Nanobody designs against an M67 family metallopeptidase

A loop tryptophan, separated from a second tryptophan by a single proline, is the landmark of this site on an M67 family metallopeptidase from a Gemmatimonadales bacterium. All structures and binding effects here are computed, and none is measured.

Target, possibly one domain of the protein: MTLRLPEELLGDIRRHGEGAYPAECCGILAGRVADAGVKEVARLGPAVNRRTDDPHRYLIAPDDLRRLERDLRLEGLEIVGYYHSHPDHPAVPSAFDTEHAWPWYSYLIVRVEQGRGLEAASWTLDDEQPLMRPESLEVLSEV

Starting nanobody: DVQLVESGGGLVQPGGSLRLSCAASESIFSGGPMAWYRQGPGEQRELVAVITSSGRTMYADSVKGRFTISRDNAKNMVYLLMSNLRPEDTAVYYCNRSRSGPWGQGTQVTVSS

Predicted complex (target, then binder):
């Protein structure tokens, strides 16, 4: 399984994480599914942290998601995954990330160390076990 | 503040069929994937099926080919059509957005030989 991500969009995700530091940022990955199930990211949907019952967790508000999904359908796109940042922690899923992940989606994590965006890694939930597996991340150069 | 309401369970013979329903509040249902879980006697809750907001589906190997998840976004409803039921499918079935809850009361499915 592979996630293809334009370099410009990865840069946007890093900047989002840097701007949110020391808090976590989050958002959606929107794109198309190519042959062999390869997810090609074409657009980001940055999200507002709306967790009032747990300030260390992030959700995208239902109204925002509904609006975004309508807009995506008009462009022939769909949600293919999610991203968030790990301030001062590795780009590895936490227990919370694993517990709240769904099958099929890609989960992109960007490490933000002392306000500077660093490595990114993509993960998918195992089909049978409650653990995340590394997903191949293909960063596409500008055309 | 509407929660999750599962229904449609019951007692059925092996090889039979049931259709489960889940009514979810708009705040739980809207814009995200929905899933069915089940918990058998003395077992941990396990994922059965997932449906994304765009309609993509994933199934546990134990139910693939026998169960069908579907959703009606206009009604905030998720369904699980269960066919060719077996005794090992006996469980309380729950719908949810995530593994962590909140959980409804579930609906009991009993497959007795």
């Amino acid at each position: 399984m592979t996630l293809r991500l334009p370099e410009e969009l990865l840069g946007d995700i890093r900047r989002h994480g840097e701007g949110a530091y020391p808090a976590e940022c989050c958002g959606i990955l929107a794109g198309r599914v190519a042959d062999a199930g390869v997810k090609e990211v074409a657009r980001l949907g940055p999200a507002v942290n709306r967790r009032t019952d747990d300030p260390h967790r992030y959700l995208i508000a239902p109204d925002d998601l509904r609006r975004l999904e309508r807009d995506l359908r008009l462009e022939g796109l769909e949600i293919v995954g999610y991203y968030h940042s790990h301030p001062d922690h590795p780009a590895v899923p936490s227990a919370f990330d694993t517990e709240h992940a769904w099958p099929w989606y890609s989960y992109l994590i960007v490490r933000v160390e002392q306000g500077r965006g660093l490595e990114a890694a993509s993960w998918t939930l195992d089909d049978e076990q409650p653990l995340m597996r590394p997903e191949s991340l293909e960063v596409l150069s500008e055309v | 503040d509407v929660q999750l309401v599962e229904s449609g369970g019951g007692l059925v013979q092996p090889g039979g069929s049931l259709r489960l329903s889940c009514a979810a509040s708009e705040s739980i249902f809207s814009g995200g994937p929905m899933a069915w879980y089940r918990q058998g006697p003395g077992e941990q809750r396990e994922l059965v099926a997932v449906i994304t907001s765009s309609g993509r589906t994933m199934y546990a190997d134990s139910v693939k080919g026998r169960f069908t998840i579907s959703r009606d976004n206009a009604k905030n409803m998720v369904y699980l059509l269960m066919s060719n039921l077996r005794p090992e499918d006996t469980a309380v079935y729950y719908c949810n957005r995530s593994r962590s809850g909140p959980w409804g009361q579930g609906t009991q499915v009993t497959v007795s030989s």

Numbering is sequential along each chain. The nanobody initially meets the target's Trp102–Pro103–Trp104–Tyr105 stretch with residues from all three CDRs and the framework. Each design changes the best nanobody so far, called the reference, and is compared with it.

Design 1. The changes p.Ser98Leu + p.Arg99Glu fall in CDR3, where Ser98 grazes target His100 and Trp102, and Arg99 grazes target Glu99. The result is a much poorer predicted binder, and the starting nanobody remains the reference. No reliable pose emerges. Placing an acid near target Glu99 may be unfavorable, but the bulkier leucine could also be responsible.

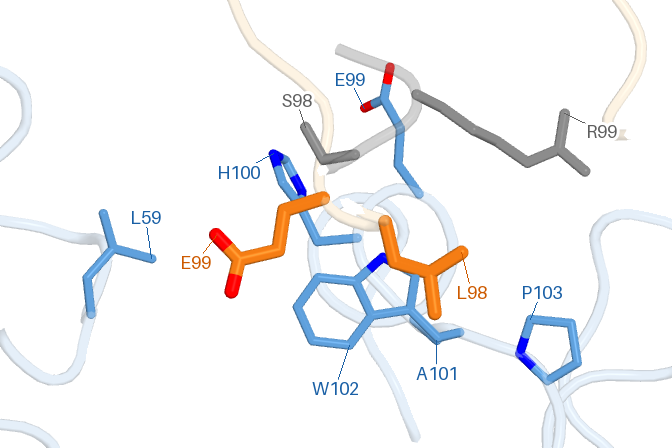
The changes p.Ser98Leu + p.Arg99Glu near target Glu99, His100 and Trp102, with old side chains gray, new ones orange and target residues blue. Dashes in these pictures mark polar contacts in a single prediction; only those that persist from model to model count as bonds in the text.

Design 2. In p.Gly31Tyr + p.Thr52Leu, the CDR1 glycine only brushes target Leu65 and Glu69, while the CDR2 threonine rests on target Tyr105. This is a better predicted binder and becomes the reference. Tyr31 lies against target Leu65, and Leu52 reaches both target Trp104 and Tyr105. The pose shifts, giving up contacts that include the salt bridge from binder Glu26 to target Arg66. Added hydrophobic contact probably outweighs those losses, though neither change can be credited alone.

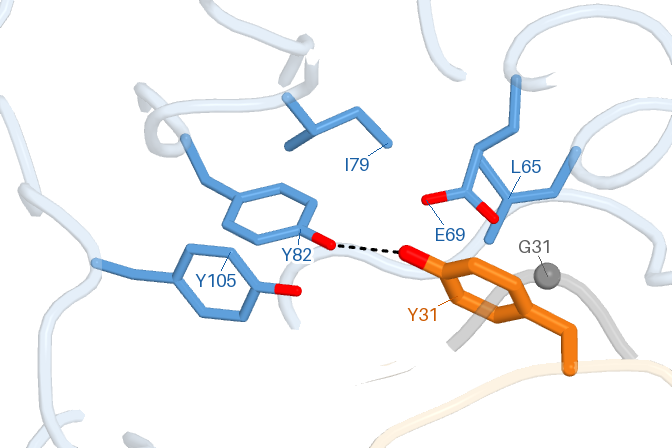
The change p.Gly31Tyr with target Leu65, Glu69 and Tyr105.

Design 3. Both parts of p.Val50Leu + p.Ser54Thr enlarge CDR2 residues: Val50 sits against target Trp102 and Pro103, and Ser54 skims target Glu78. The pair gives a poorer predicted binder and is dropped. Leu50 trades target Trp102 for Trp104, while Thr54 still makes little contact. The pose moves, and binder Ala35 also leaves target Trp102, suggesting that the extra bulk disturbs the fit.

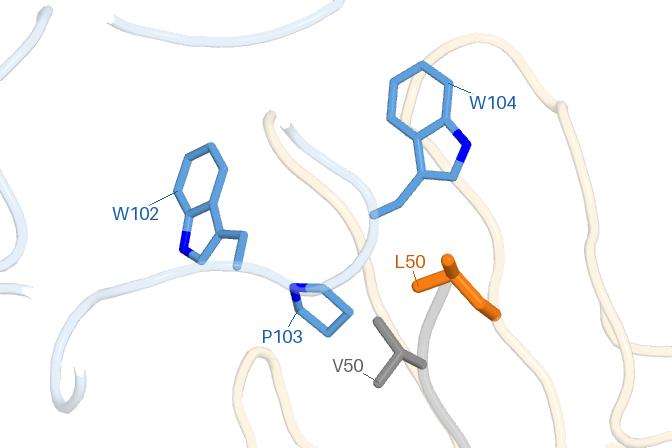
The change p.Val50Leu with target Trp102, Pro103 and Trp104.

Design 4. The changes p.Ile28Val + p.Tyr59Asn replace a CDR1 and a CDR2 residue, neither in steady contact with the target. A better predicted binder results, and both are kept. Val28 now meets target Pro62 and binder Ser98 gains target Pro55, while Asn59 stays out of contact. The shorter valine may help CDR1 settle against the target, but an indirect effect of Asn59 is possible.

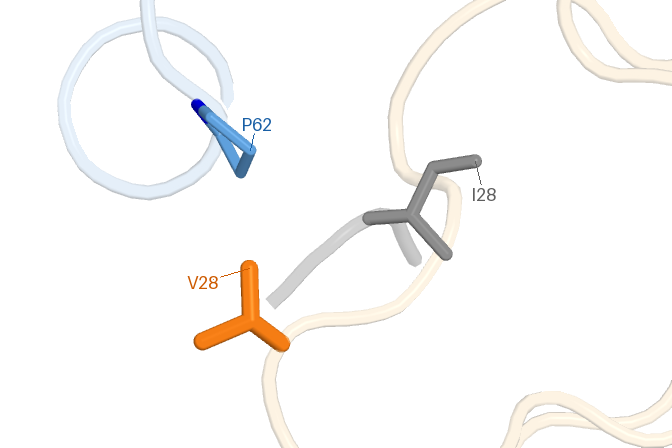
The change p.Ile28Val with target Pro62.

Design 5. The single change p.Met58Ile alters a CDR2 residue that leans on target Trp104. It yields a better predicted binder, the new reference. Ile58 keeps that contact and adds target Pro103 and Asp127. In the framework, Leu47 gains target Pro103 and Ser62 hydrogen-bonds to target Glu128, although Glu46 comes near that same acid. A branched, less flexible side chain probably fits the proline and tryptophan surface more snugly.

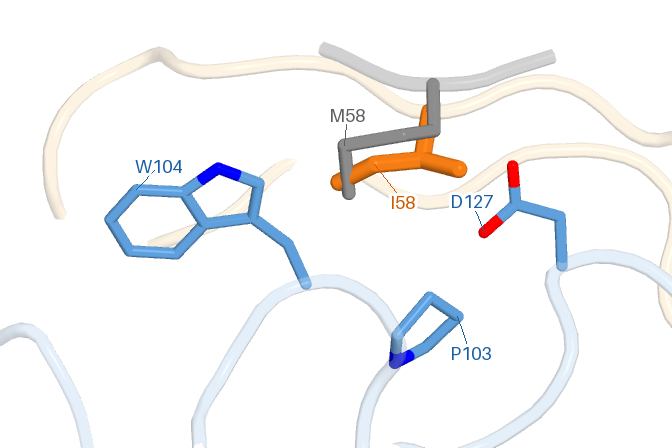
The change p.Met58Ile with target Pro103, Trp104 and Asp127.

Design 6. With p.Arg56Tyr, an aromatic ring replaces the CDR2 arginine that forms a salt bridge with target Glu78 and lies along target Trp104. This design is a far poorer predicted binder, so Arg56 stays. The complex cannot be modelled with confidence. Tyrosine could in principle stack on tryptophan, but it has no positive charge to offer the glutamate, which is the likely problem.

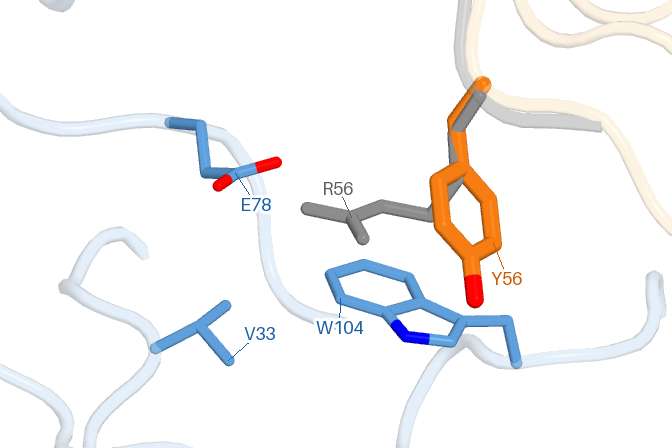
The change p.Arg56Tyr with target Val33, Glu78 and Trp104.

Design 7. The pair p.Tyr31Gly + p.Leu52Thr restores two starting residues. In the current reference, Tyr31 rests on target Arg66, and Leu52 on target Trp104 and Tyr105. The reversal makes a much poorer predicted binder and is discarded. Gly31 only grazes the target helix, Thr52 keeps just target Tyr105, and the pose shifts, with binder Ile58 losing target Asp127. A regained hydrogen bond from binder Ser54 to target Glu78 apparently cannot compensate for the lost packing.

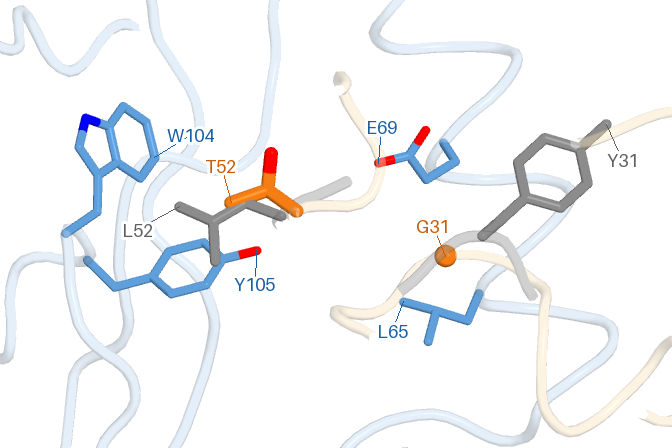
The changes p.Tyr31Gly + p.Leu52Thr with target Leu65, Glu69, Trp104 and Tyr105.

Design 8. In p.Val28Ile + p.Tyr31Gly, CDR1 returns to its starting sequence. Val28 at this stage makes a backbone hydrogen bond to target Tyr58, and Tyr31 lies on target Arg66. The outcome is a poorer predicted binder, leaving the reference in place. Ile28 has no stable contact, Gly31 has only glancing ones, and binder Arg97 loses target Tyr58. The drop is smaller than in design 7, which hints that Leu52, retained here, contributes in its own right.

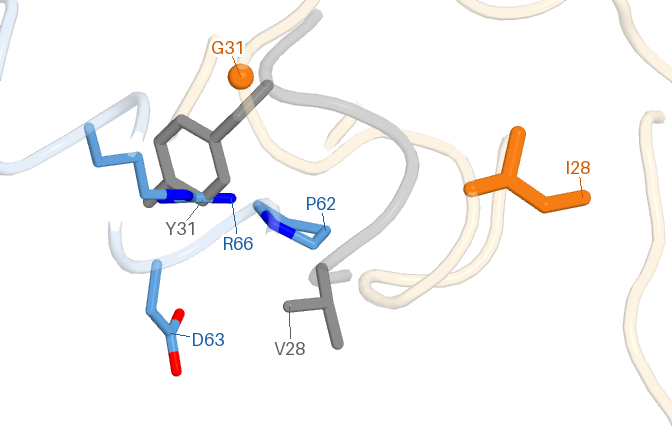
The changes p.Val28Ile + p.Tyr31Gly with target Pro62, Asp63 and Arg66.

Design 9. The changes p.Phe29Trp + p.Arg56Ala enlarge a CDR1 residue with no steady target contact and truncate the arginine that meets target Glu78 and Trp104. Together they give a far poorer predicted binder, and neither is kept. No dependable pose is found. Loss of the arginine's interactions would be consistent with design 6, although binder Trp29 may share the blame.

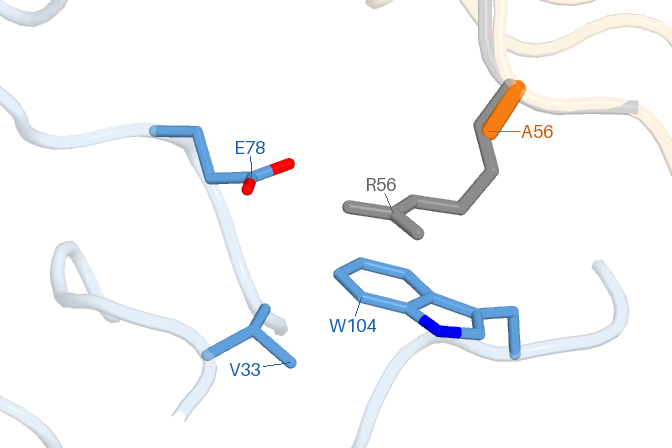
The change p.Arg56Ala with target Val33, Glu78 and Trp104.

Design 10. In p.Met34Lys + p.Arg97Asp, the CDR1 methionine brushes target Trp102, while the CDR3 arginine contacts target His56 and Tyr58 and hydrogen-bonds to the histidine's backbone. This is a comparable predicted binder, and the reference stands. Lys34 makes no steady contact and Asp97 just grazes target Trp102. Binder Arg99, however, picks up target His100, Trp102 and a hydrogen bond to the backbone of target Ala101, so CDR3 may be exchanging one set of contacts for another.

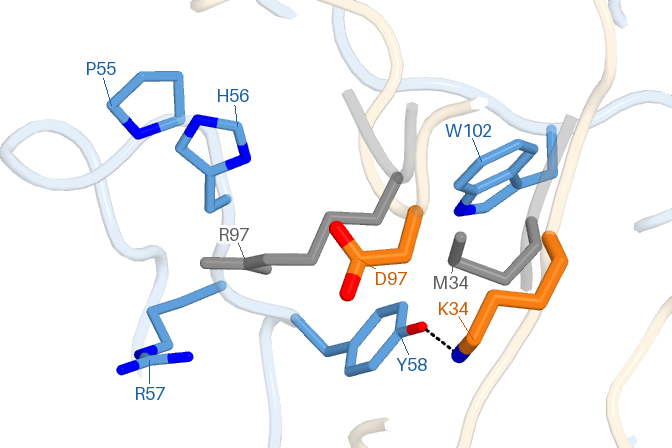
The changes p.Met34Lys + p.Arg97Asp with target His56, Tyr58 and Trp102.

Design 11. The pair p.Tyr31Phe + p.Val50Asn removes the hydroxyl from the ring on target Arg66 and puts an amide in place of the valine on target Trp102 and Pro103. It is a much poorer predicted binder and is set aside. Both new residues keep the same partners, and binder Arg97 loses target Tyr58, so the contacts explain little. Burying polar Asn50 against nonpolar rings is a plausible cost, but the missing hydroxyl is not tested separately.

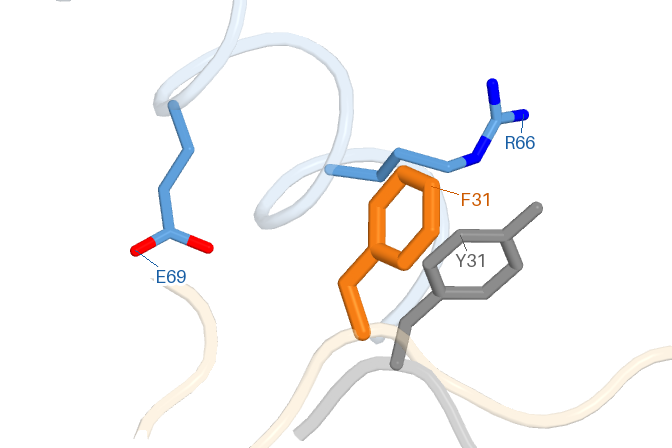
The change p.Tyr31Phe with target Arg66 and Glu69.

Design 12. The change p.Ser54Tyr puts a large ring where the CDR2 serine lightly touches target Glu69 and Glu78. A far poorer predicted binder results, and the serine stays. Tyr54 reaches target Arg73, Glu78 and Ile79, but binder Leu47 loses target Pro103 and binder Ile58 loses target Asp127. The ring seems to win its contacts by disturbing more useful ones elsewhere.

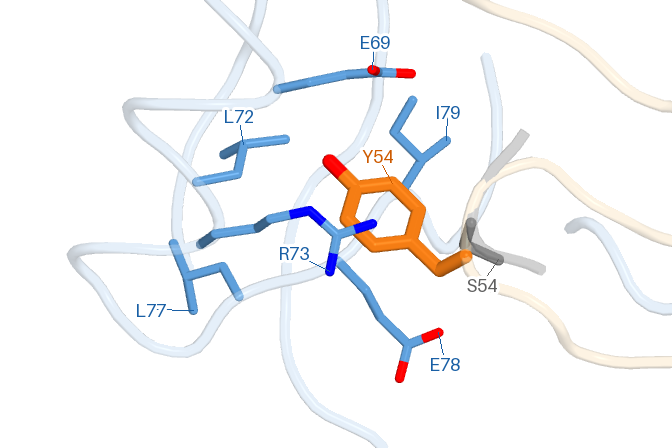
The change p.Ser54Tyr with target Glu69, Arg73, Glu78 and Ile79.

Design 13. With p.Val28Ala + p.Ser54Asp, the valine whose backbone bonds to target Tyr58 is shortened, and the serine beside target Glu69 and Glu78 becomes acidic. This too is a much poorer predicted binder and is not carried forward. Ala28 has no steady contact, Asp54 sits near the like charge of target Glu78, and framework contacts with target Pro103 and Glu128 are lost. Charge repulsion and a looser CDR1 could both contribute.

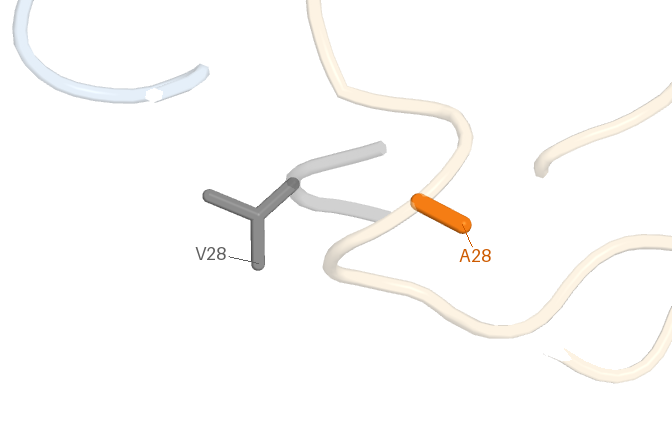
The change p.Val28Ala, with no target residue close enough to be drawn.

Design 14. The change p.Phe29Leu swaps one hydrophobic CDR1 residue for another at a position with no consistent target contact. The design is an essentially equivalent predicted binder, so the reference keeps Phe29. Leu29 does not engage the target either, which probably explains the tolerance.

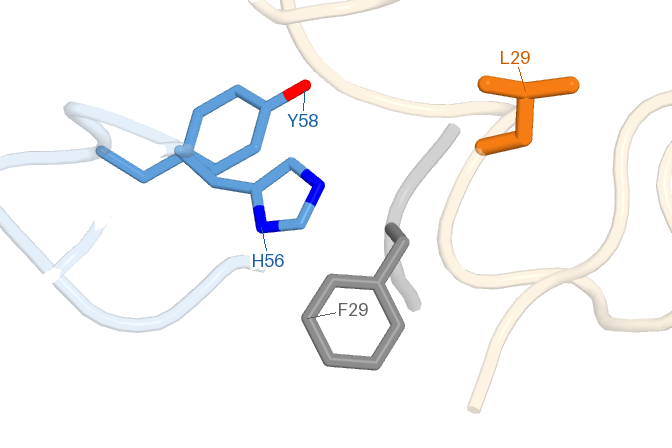
The change p.Phe29Leu with target His56 and Tyr58.

Design 15. In p.Arg56Phe, a nonpolar ring replaces the arginine that pairs with target Glu78 and rests on target Trp104. The change produces a far poorer predicted binder and is rejected. Again there is no trustworthy pose. Tyrosine, alanine and phenylalanine differ in size and polarity but all lack a positive charge, which points to the salt bridge as an anchor.

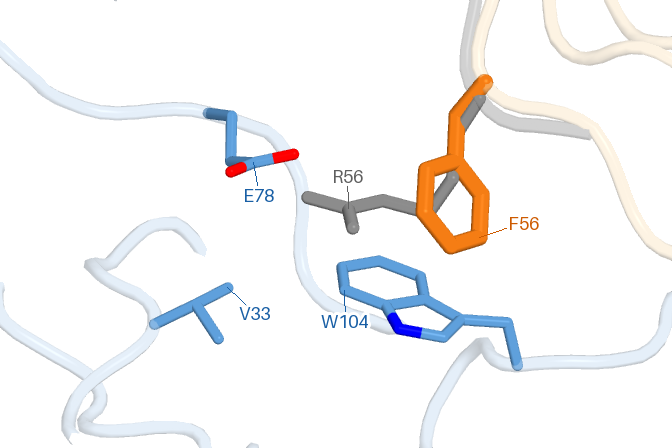
The change p.Arg56Phe with target Val33, Glu78 and Trp104.

The best overall is design 5, carrying p.Ile28Val + p.Gly31Tyr + p.Thr52Leu + p.Met58Ile + p.Tyr59Asn. It is a far better predicted binder than the starting nanobody, and its interface is modelled with confidence.

Final nanobody: DVQLVESGGGLVQPGGSLRLSCAASESVFSYGPMAWYRQGPGEQRELVAVILSSGRTINADSVKGRFTISRDNAKNMVYLLMSNLRPEDTAVYYCNRSRSGPWGQGTQVTVSS

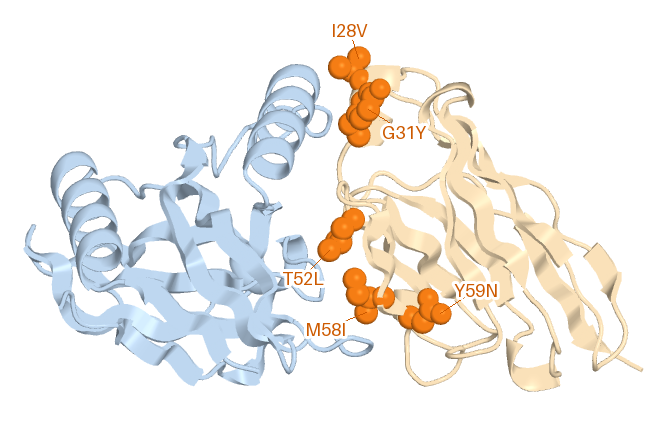
The whole final complex, with the target pale blue, the binder pale orange and side chains that differ from the start as orange spheres.

The predictions favor a close hydrophobic fit over target Trp102 to Tyr105, supplied by binder Val50, Leu52 and Ile58 with support from Pro33, Ala35 and Leu47. Beside this patch, they favor arginine at binder position 56, pairing with target Glu78 while lying on target Trp104. Binder position 54 does best as a small, neutral serine. In CDR1, the preferred residues are Tyr31 against target Arg66 and Val28 near target Tyr58, though both were tested only in combination with other changes. Binder position 29 accepts leucine, and positions 34 and 97 tolerate the one joint change tried.

The predictions most clearly disfavor replacing binder Arg56 with an aromatic residue or putting a large ring at position 54. Less certainly, because the changes came in pairs, they argue against a longer or polar side chain at binder position 50 and against acids at binder positions 54 and 99, which lie near target glutamates.